# Shaping a minibinder against a Gordonia MobC protein

The starting design is a 78-residue minibinder whose two helices lie along the helices of its target, a MobC family plasmid mobilization relaxosome protein from Gordonia. All structures and binding effects here are computed, not measured, and may be mistaken.

Target sequence, possibly a single domain: MSAKSSIIHVRVKDDERAAVDEIRDFYSAKDASAAIRHAIKLTHRYVKKQRAKGEVGNPVREEPRSRPVRSESARWASLLTQSTASINRVGNNANQIARRVNSGEVVELQEFVAELRELVAQIQAGVHEHLQS

Starting design: SEQLKQIKQLLEQMMMAMAFGKIAYALIEKLIARVGGDDEEEEEELEELLEEVEELIEQMEEIIEELEEAIEEMEEEQ

Predicted structure:
């Protein structure tokens, strides 16, 4: 149930129509309207990201500098062993999923994103523990 | 040093994770365009997943910066 809907009328030139067709083909969009909506979302995300950088949204917080690495070599080696296994697993899955999506197969990406999230969290926690001490 | 070498290897792994995140981002964008507004529930679910991946990419960028700073400081102390 959409509470807000509007139509924007835009006269497009021949080369702009061709560009929409190229965008549609690249993303396998169902029609030109879908391709245009997708392009709007991409550009909007880009604009929001650039505005946040240009405004320096949150000032860089200067934290007291500490020794950059507190750690014992064994702790870094353990983190590397764990992350290596995770990287290989995620990499193999990424290749398989990309082939399936590109062939038009129905694919759920939630599990892949969850694996990536776990990898990032694992590394982040280890880095914070070793660098903040 | 051994520690510096290990931190540099971790940086390489995080950069690989970043590449996988960008692949996920591109694939989700493709799926959103394929739905094309025909299924608002599916499109919204995909958009939420896209936002999650974007946040992961930003987190990875921050970790990369922390690792690069740590490497830089360790090299200055030598």
């Amino acid at each position: 149930m959409s509470a807000k809907s509007s139509i924007i009328h835009v006269r497009v030139k021949d080369d702009e129509r061709a560009a929409v067709d190229e965008i549609r083909d690249f993303y396998s969009a169902k029609d030109a309207s879908a391709a245009i909506r997708h392009a709007i979302k991409l550009t909007h995300r880009y604009v929001k990201k650039q505005r946040a950088k240009g405004e320096v949204g949150n000032p860089v917080r200067e934290e007291p500098r500490s020794r950059p690495v507190r750690s014992e070599s064994a702790r870094w080696a353990s983190l590397l062993t764990q992350s290596t296994a995770s990287i290989n697993r995620v990499g193999n899955n990424a290749n398989q999923i990309a082939r399936r999506v590109n062939s038009g197969e129905v694919v759920e990406l939630q599990e892949f994103v969850a694996e990536l999230r776990e990898l990032v969290a694992q590394i982040q926690a280890g880095v914070h523990e070793h660098l903040q001490s | 040093s051994e520690q510096l070498k290990q931190i540099k290897q971790l940086l390489e792994q995080m950069m690989m994770a970043m590449a996988f995140g960008k692949i996920a981002y591109a694939l989700i964008e493709k799926l959103i365009a394929r739905v094309g507004g025909d299924d608002e529930e599916e499109e919204e679910e995909l958009e939420e997943l896209l936002e999650e991946v974007e946040e992961l990419i930003e987190q990875m960028e921050e970790i990369i910066e922390e690792l690069e700073e740590a490497i830089e400081e360790m090299e200055e102390e030598q």

The binder's first helix follows the target from Trp76 past Ile87 to Val101. Its second runs back along target Leu109, Val120 and Leu131. Much of the contact is hydrophobic, supplemented by hydrogen bonds and salt bridges. Each candidate makes substitutions in the running best, initially the starting design, and is compared with it.

## Candidate 1

How would you describe the impact on binding of leucine 27 to phenylalanine, glutamate 52 to leucine and glutamate 77 to aspartate?

Result: Strongly negative, most likely. No reliable pose emerges. Binder Leu27 sat against target Ile97, Ala98 and Val101, where a ring may be awkward, and Leu52 cannot reproduce the salt bridge to target Arg117. Binder Glu77 had no stable contact.

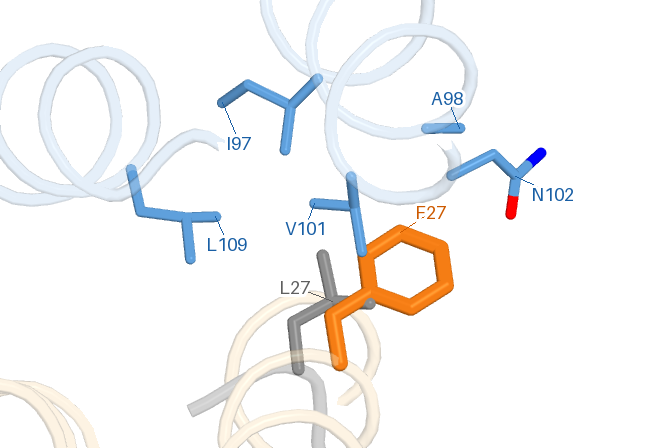
Leucine 27 to phenylalanine near target Ile97, Ala98 and Val101, with the old side chain gray, the new one orange and target residues blue. These views use one predicted model apiece and draw its polar contacts as dashes; the text counts only contacts that most of the models share.

## Candidate 2

Do glutamine 6 to threonine, arginine 34 to tryptophan and glutamate 40 to leucine leave binding unchanged?

Result: No, predicted binding falls sharply. Binder Thr6 still touches target Trp76 and Leu80 but loses the hydrogen bonds to Ser73. Binder Trp34 gives up the bond to target Val101's backbone, while position 40 stays unengaged. The pose shifts, perhaps because both ends of the first helix lose anchors.

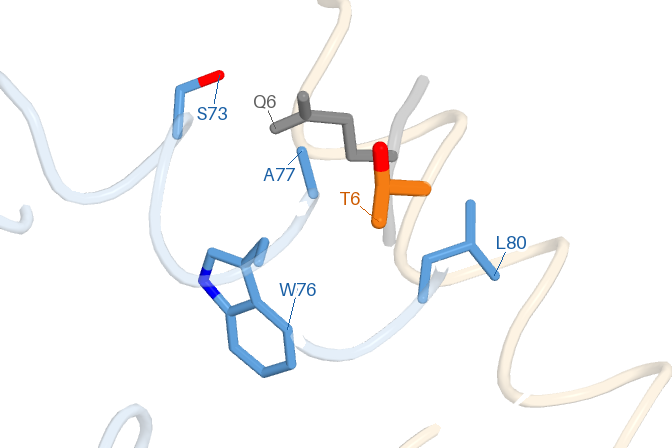
Glutamine 6 to threonine near target Ser73, Trp76 and Leu80.

## Candidate 3

How do phenylalanine 20 to histidine and glutamate 73 to arginine affect this binder compared with the running best?

Result: It probably underperforms. Binder His20 keeps target Val90 and Gly91 but loses Ile87, and its polar ring may suit this nonpolar patch poorly. Binder position 73 loses only a faint touch on target Pro68.

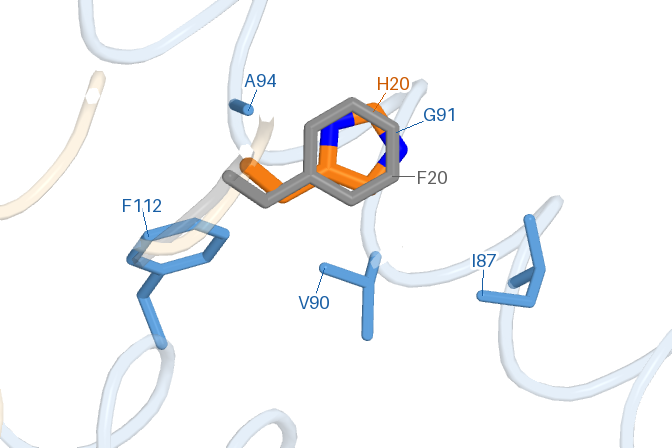
Phenylalanine 20 to histidine near target Ile87, Val90 and Gly91.

## Candidate 4

What is the impact on binding of leucine 10 to phenylalanine and alanine 24 to proline?

Result: Very negative, most likely. The complex cannot be modelled with confidence. Binder Leu10 nestled among target Trp76, Leu79, Leu80 and Ile123, which a ring might crowd. Binder Ala24 faced target Phe112, and proline there could kink the helix.

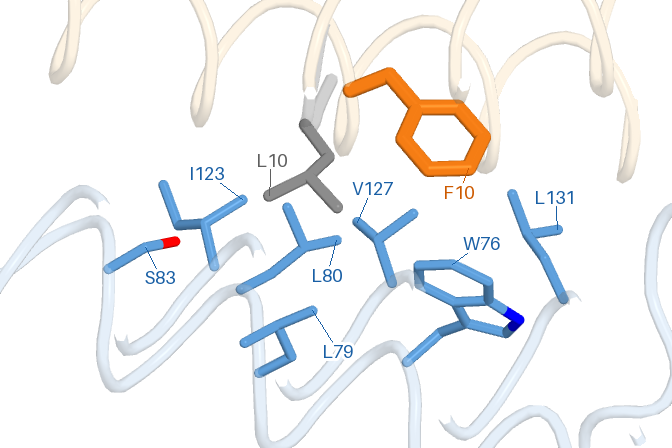
Leucine 10 to phenylalanine, overlaid on the earlier pose, near target Trp76, Leu79, Leu80 and Ile123.

## Candidate 5

Is binding unchanged by phenylalanine 20 to methionine and valine 35 to leucine?

Result: No, it is predicted to go down. Binder Met20 retains target Ile87, Val90 and Gly91, and position 35 loses only slight contact with target Lys30. Farther away, binder Gln3 gains a hydrogen bond and Gln6 loses one. These contacts do not clearly explain the decline.

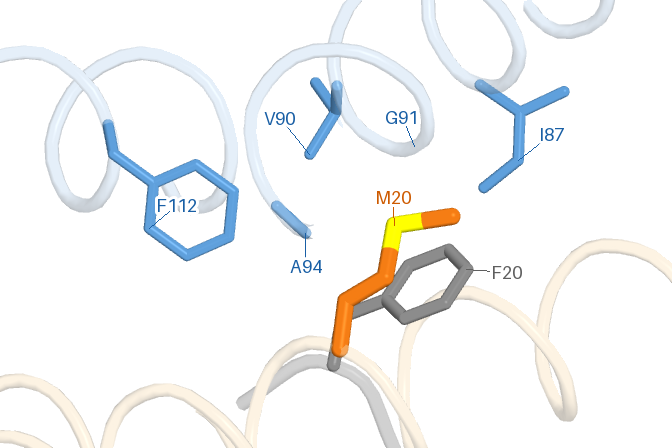
Phenylalanine 20 to methionine near target Ile87, Val90 and Gly91.

## Candidate 6

With alanine 33 to proline and valine 35 to glutamate, how does this binder compare with the running best?

Result: It probably does worse. Binder Pro33 loses alanine's packing against target Tyr27 and Ala29, and Glu35 finds no lasting partner. The binder moves, dropping its hydrogen bonds to target Val101 and Asn102. Proline lacks the backbone hydrogen that helices use, so it may distort this end.

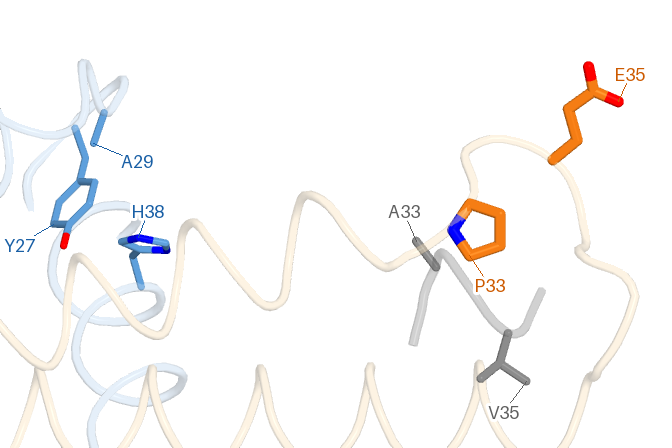
Alanine 33 to proline and valine 35 to glutamate near target Tyr27, Ala29 and His38.

## Candidate 7

How would you describe the impact on binding of glutamine 6 to valine, glutamine 13 to threonine and isoleucine 28 to tryptophan?

Result: Strongly negative, most likely. No dependable pose remains. The binder's glutamines hydrogen-bonded to target Ser73, Ser83 and Thr84; valine's side chain cannot do this, and threonine's may be too short. Tryptophan could also crowd target Leu109, where binder Ile28 rested.

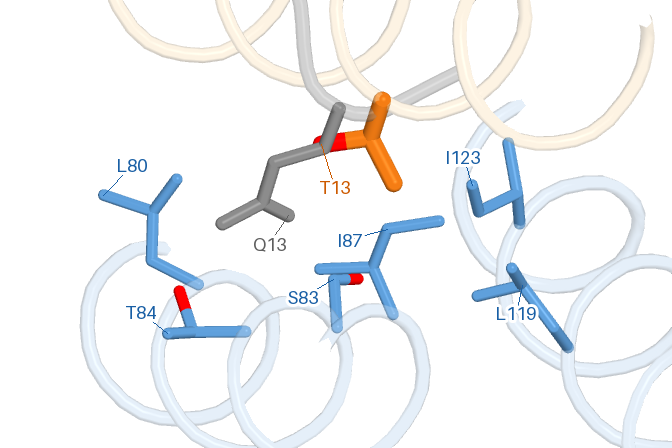
Glutamine 13 to threonine near target Ser83, Thr84 and Ile87.

## Candidate 8

Do glutamine 6 to leucine and glutamate 52 to tyrosine leave binding unchanged?

Result: No, predicted binding drops. Binder Leu6 lies against target Ser73, Trp76 and Ala77 without glutamine's hydrogen bonds. Binder Tyr52 replaces the salt bridge to target Arg117 with packing and a hydrogen bond. The pose shifts and binder Leu56 leaves target Val120. Losing the charge pair may contribute.

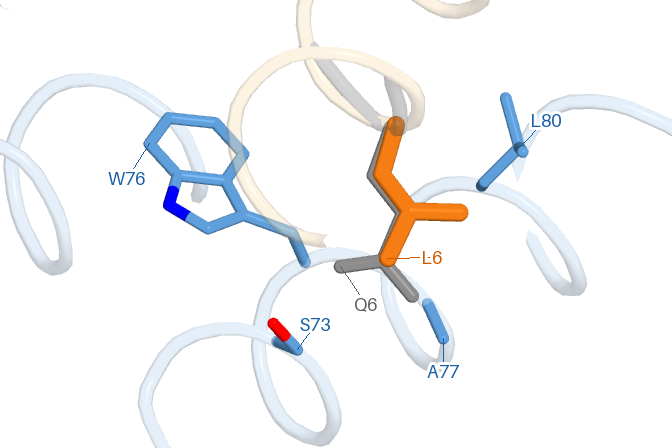
Glutamine 6 to leucine near target Ser73, Trp76 and Ala77.

## Candidate 9

How do isoleucine 7 to tryptophan and methionine 60 to tyrosine affect this binder relative to the running best?

Result: It probably underperforms badly. Binder Trp7 reaches beyond target Trp76 to His130 and Leu131, while Tyr60 keeps target Val120 and bonds to Leu116's backbone. Yet binder Gln6 loses its bonds to target Ser73, and binder Leu10 loses target Leu79. The large rings may displace their neighbours.

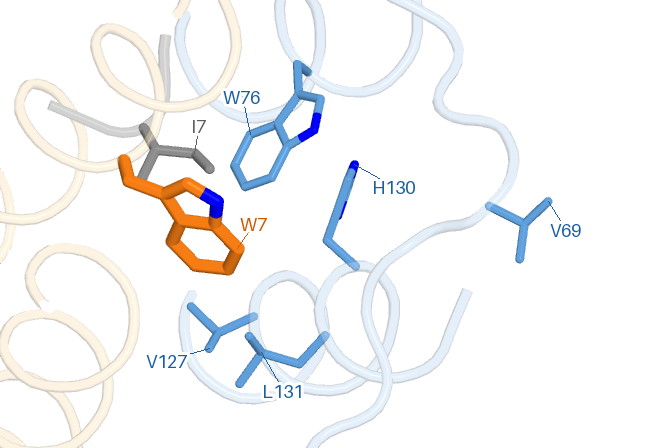
Isoleucine 7 to tryptophan near target Trp76, His130 and Leu131.

## Candidate 10

What impact do glutamine 3 to glutamate and glutamine 13 to asparagine have on binding?

Result: Positive, most likely. Binder Glu3 trades a bond to target Ser71's backbone for packing and a hydrogen bond with Trp76, whose ring nitrogen is a good donor. Binder Asn13 keeps the bonds to target Ser83 and Thr84 using a shorter, less flexible side chain. Either could help, and both carry forward in the new running best.

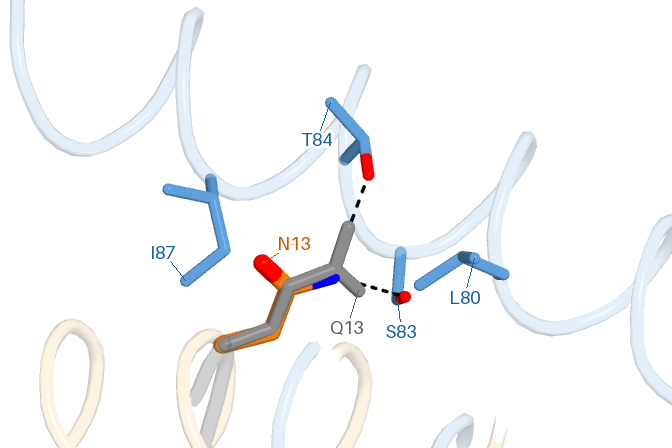
Glutamine 13 to asparagine near target Ser83, Thr84 and Ile87.

## Candidate 11

Do phenylalanine 20 to leucine and alanine 70 to isoleucine leave binding unchanged?

Result: No, predicted binding goes up. Binder Leu20 keeps target Val90 and Gly91 but loses Ile87, as histidine did, so that contact seems dispensable. Binder Ile70 extends alanine's contact with target Leu131 to His130, plausibly filling spare room. Binder Gln59 also gains a bond to target Gln124. Both substitutions join the running best.

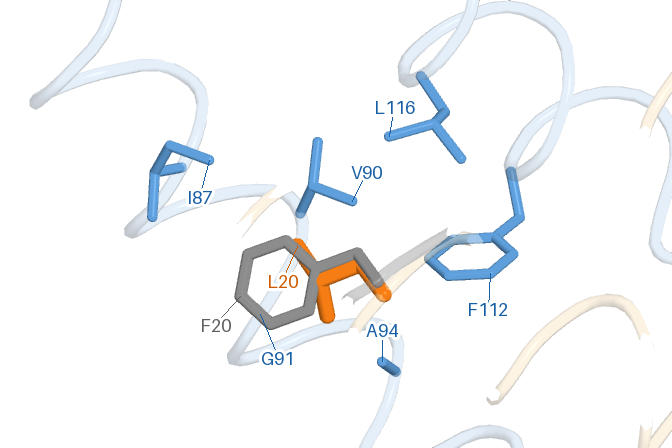
Phenylalanine 20 to leucine near target Ile87, Val90 and Gly91.

## Candidate 12

How does a binder with glutamine 6 to leucine, arginine 34 to tyrosine and isoleucine 63 to threonine compare with the running best?

Result: It probably outperforms it. Binder Tyr34 keeps the backbone bond to target Val101, loses one to Glu105, and spreads against Val101, Gly104 and Val106. Binder Thr63 turns packing against target Gln124 into a hydrogen bond, suiting that polar partner, and touches Val127. Binder Leu6 lies against target Trp76 and Ala77 without bonding to Ser73; it also appeared in candidate 8, so its own effect is unclear. All three carry forward.

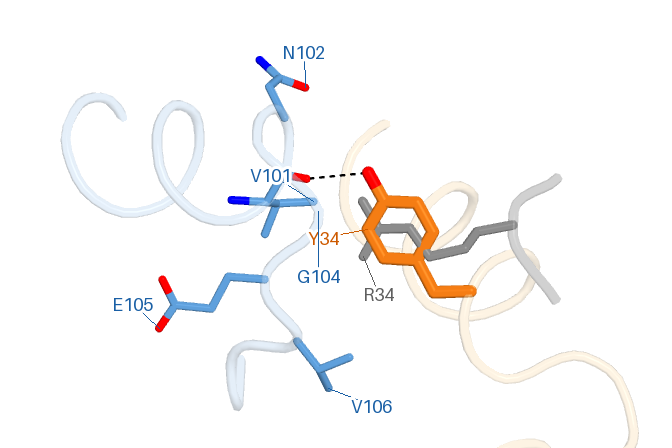
Arginine 34 to tyrosine near target Val101, Gly104 and Val106.

## Candidate 13

How would you describe the impact on binding of leucine 31 to tyrosine and glutamate 66 to aspartate?

Result: Negative, most likely. Binder Tyr31 bonds to target Val107's backbone but leaves Val101, and binder Tyr34 loses its hold on that residue too, suggesting crowding. The shorter binder Asp66 keeps target Leu131 but no longer bonds to His128.

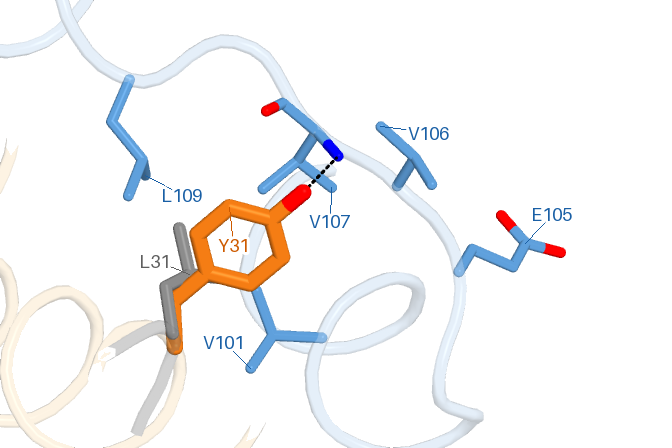
Leucine 31 to tyrosine near target Val101, Val106, Val107 and Leu109.

## Candidate 14

Is binding unchanged by leucine 27 to phenylalanine, tyrosine 34 to lysine and glutamine 59 to lysine?

Result: No, it is expected to weaken. Binder Phe27 gains target Ala94, Ile97 and Leu109 but leaves Val101, as does binder Leu31. Binder Lys34 only grazes the surface tyrosine held, and position 59 stays marginal. A looser grip around target Val101 is a plausible cause.

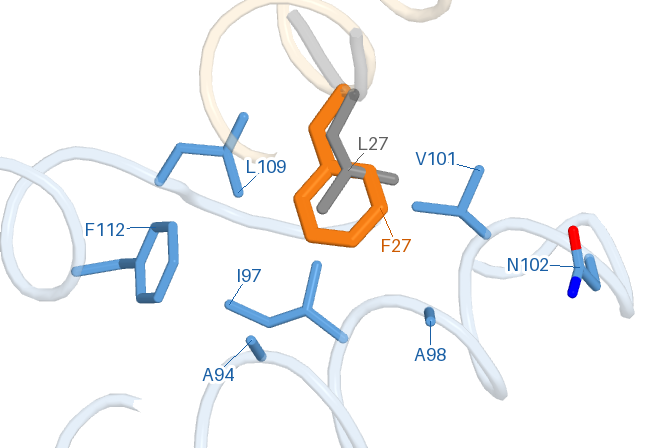
Leucine 27 to phenylalanine near target Ala94, Ile97, Ala98 and Val101.

## Candidate 15

How do asparagine 13 to valine, lysine 30 to serine and glutamate 55 to glutamine affect this binder against the running best?

Result: It probably falls far behind. Binder Val13 touches target Ser83 and Ile87 but cannot bond to the Ser83 and Thr84 hydroxyls. Binder Ser30 loses lysine's packing on target Val101 and bond to Asn102, while position 55 loses a slight touch on target Arg117. The missing hydrogen bonds may account for much of the loss.

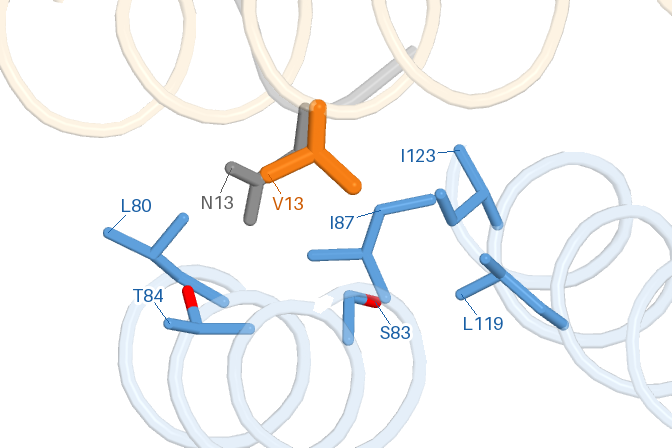
Asparagine 13 to valine near target Ser83, Thr84 and Ile87.

## Candidate 16

What is the impact on binding of leucine 20 to aspartate and glutamate 52 to tryptophan?

Result: Negative, most likely. Binder Asp20 keeps target Val90 and exchanges Gly91 for Leu116, placing a charge among nonpolar side chains. Binder Trp52 merely brushes target Arg117, where glutamate formed a salt bridge. Either could be costly.

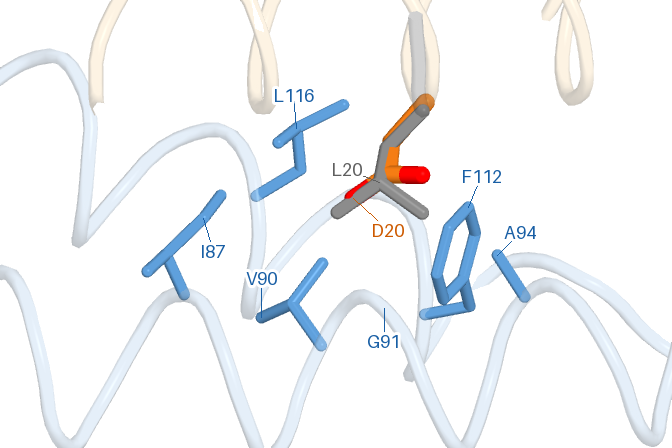
Leucine 20 to aspartate near target Val90, Gly91 and Leu116.

## Candidate 17

Do leucine 20 to arginine and leucine 49 to histidine leave binding unchanged?

Result: No, predicted binding drops steeply. Binder Arg20 retains target Val90 and Gly91 and bonds to Ile87's backbone, while binder His49 keeps target Leu109, Gln110 and Val113. Both bring polar groups to largely hydrophobic surfaces, which may outweigh the new bond. Binder Lys30 and Leu31 also lose contacts.

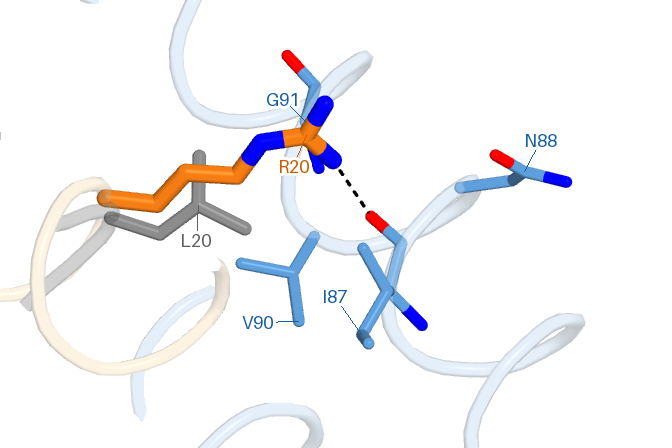
Leucine 20 to arginine near target Ile87, Val90 and Gly91, with the old binder overlaid on the new pose.

## Candidate 18

With glutamate 62 to leucine and glutamate 77 to arginine, how does this binder compare with the running best?

Result: It probably matches it. Binder Glu62 only skimmed target Gln124, and neither new side chain makes a lasting contact, so both positions seem peripheral. The running best stands.

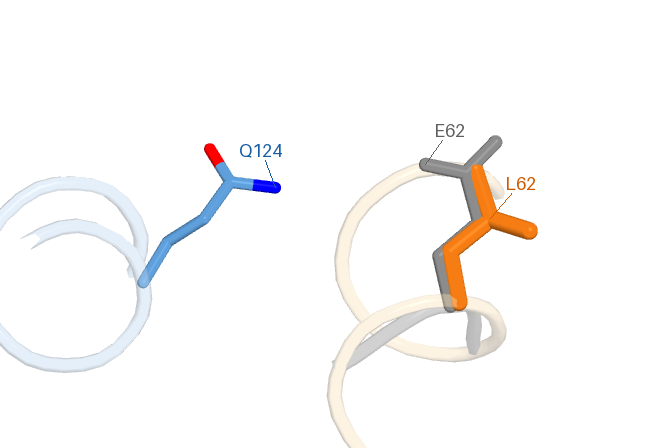
Glutamate 62 to leucine near target Gln124.

## Candidate 19

How would you describe the impact on binding of glutamate 3 to methionine and glutamate 55 to aspartate?

Result: Negligible, most likely. Binder Met3 packs against target Glu72 and Trp76, giving up the hydrogen bond to Trp76 but removing a like charge beside Glu72. These effects may cancel. Binder Asp55 loses only a weak touch on target Arg117. Neither substitution is kept.

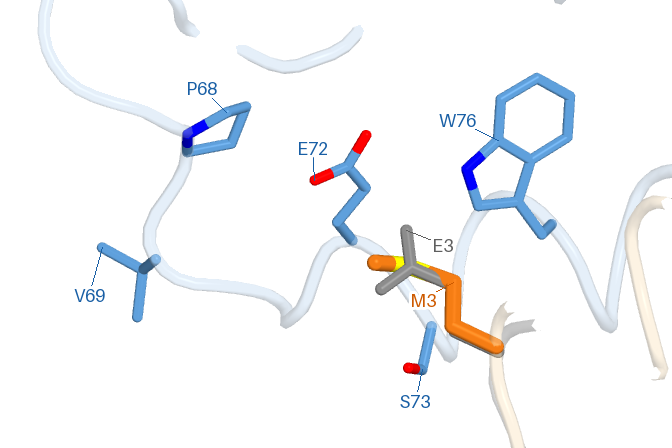
Glutamate 3 to methionine near target Glu72 and Trp76.

## The final design

Candidate 12 is the best overall, with a confidently modelled interface and far better predicted binding than the start. It carries Glu3, Leu6, Asn13, Leu20, Tyr34, Thr63 and Ile70.

Final sequence: SEELKLIKQLLENMMMAMALGKIAYALIEKLIAYVGGDDEEEEEELEELLEEVEELIEQMEETIEELEEIIEEMEEEQ

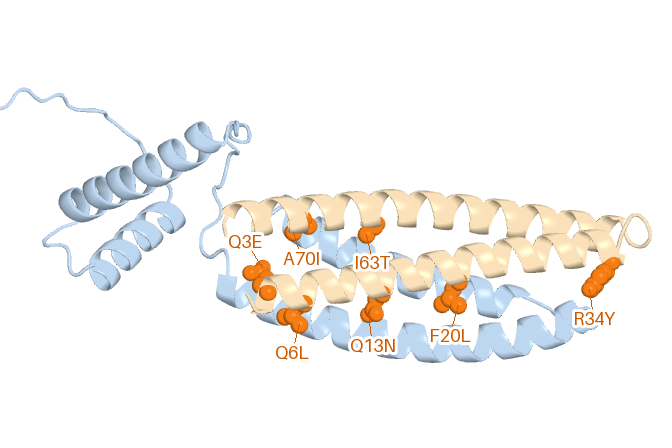
The whole final complex, with the target pale blue, the binder pale orange and side chains that differ from the start as orange spheres.

## What this target wants

Because substitutions always came in groups, single-position preferences are inferences. The predictions favor a core of medium-sized hydrophobic side chains. On the first helix, binder Ile7 and Leu10 meet target Trp76, Leu20 covers target Val90 and Gly91, and Leu27 and Leu31 flank target Val101. On the second, binder Leu49, Leu56, Met60, Leu67 and Ile70 follow the target from Leu109 to Leu131.

They also favor polar groups with matching partners: binder Asn13 for target Ser83 and Thr84, Lys30 for target Asn102, Glu52 for target Arg117, Thr63 for target Gln124 and Glu66 for target His128. Binder Tyr34 combines packing with a backbone bond at target Val101. Position 3 appears to accept glutamate or methionine, and positions 55, 62 and 77 look tolerant.

The predictions disfavor prolines in the first helix, polar or charged side chains at binder position 20, valine or threonine at 13, loss of the salt bridge at 52, and aromatic rings at 7, 10, 27, 28, 31 or 60. Above all, they favor new contacts that preserve the grip around target Trp76 and Val101.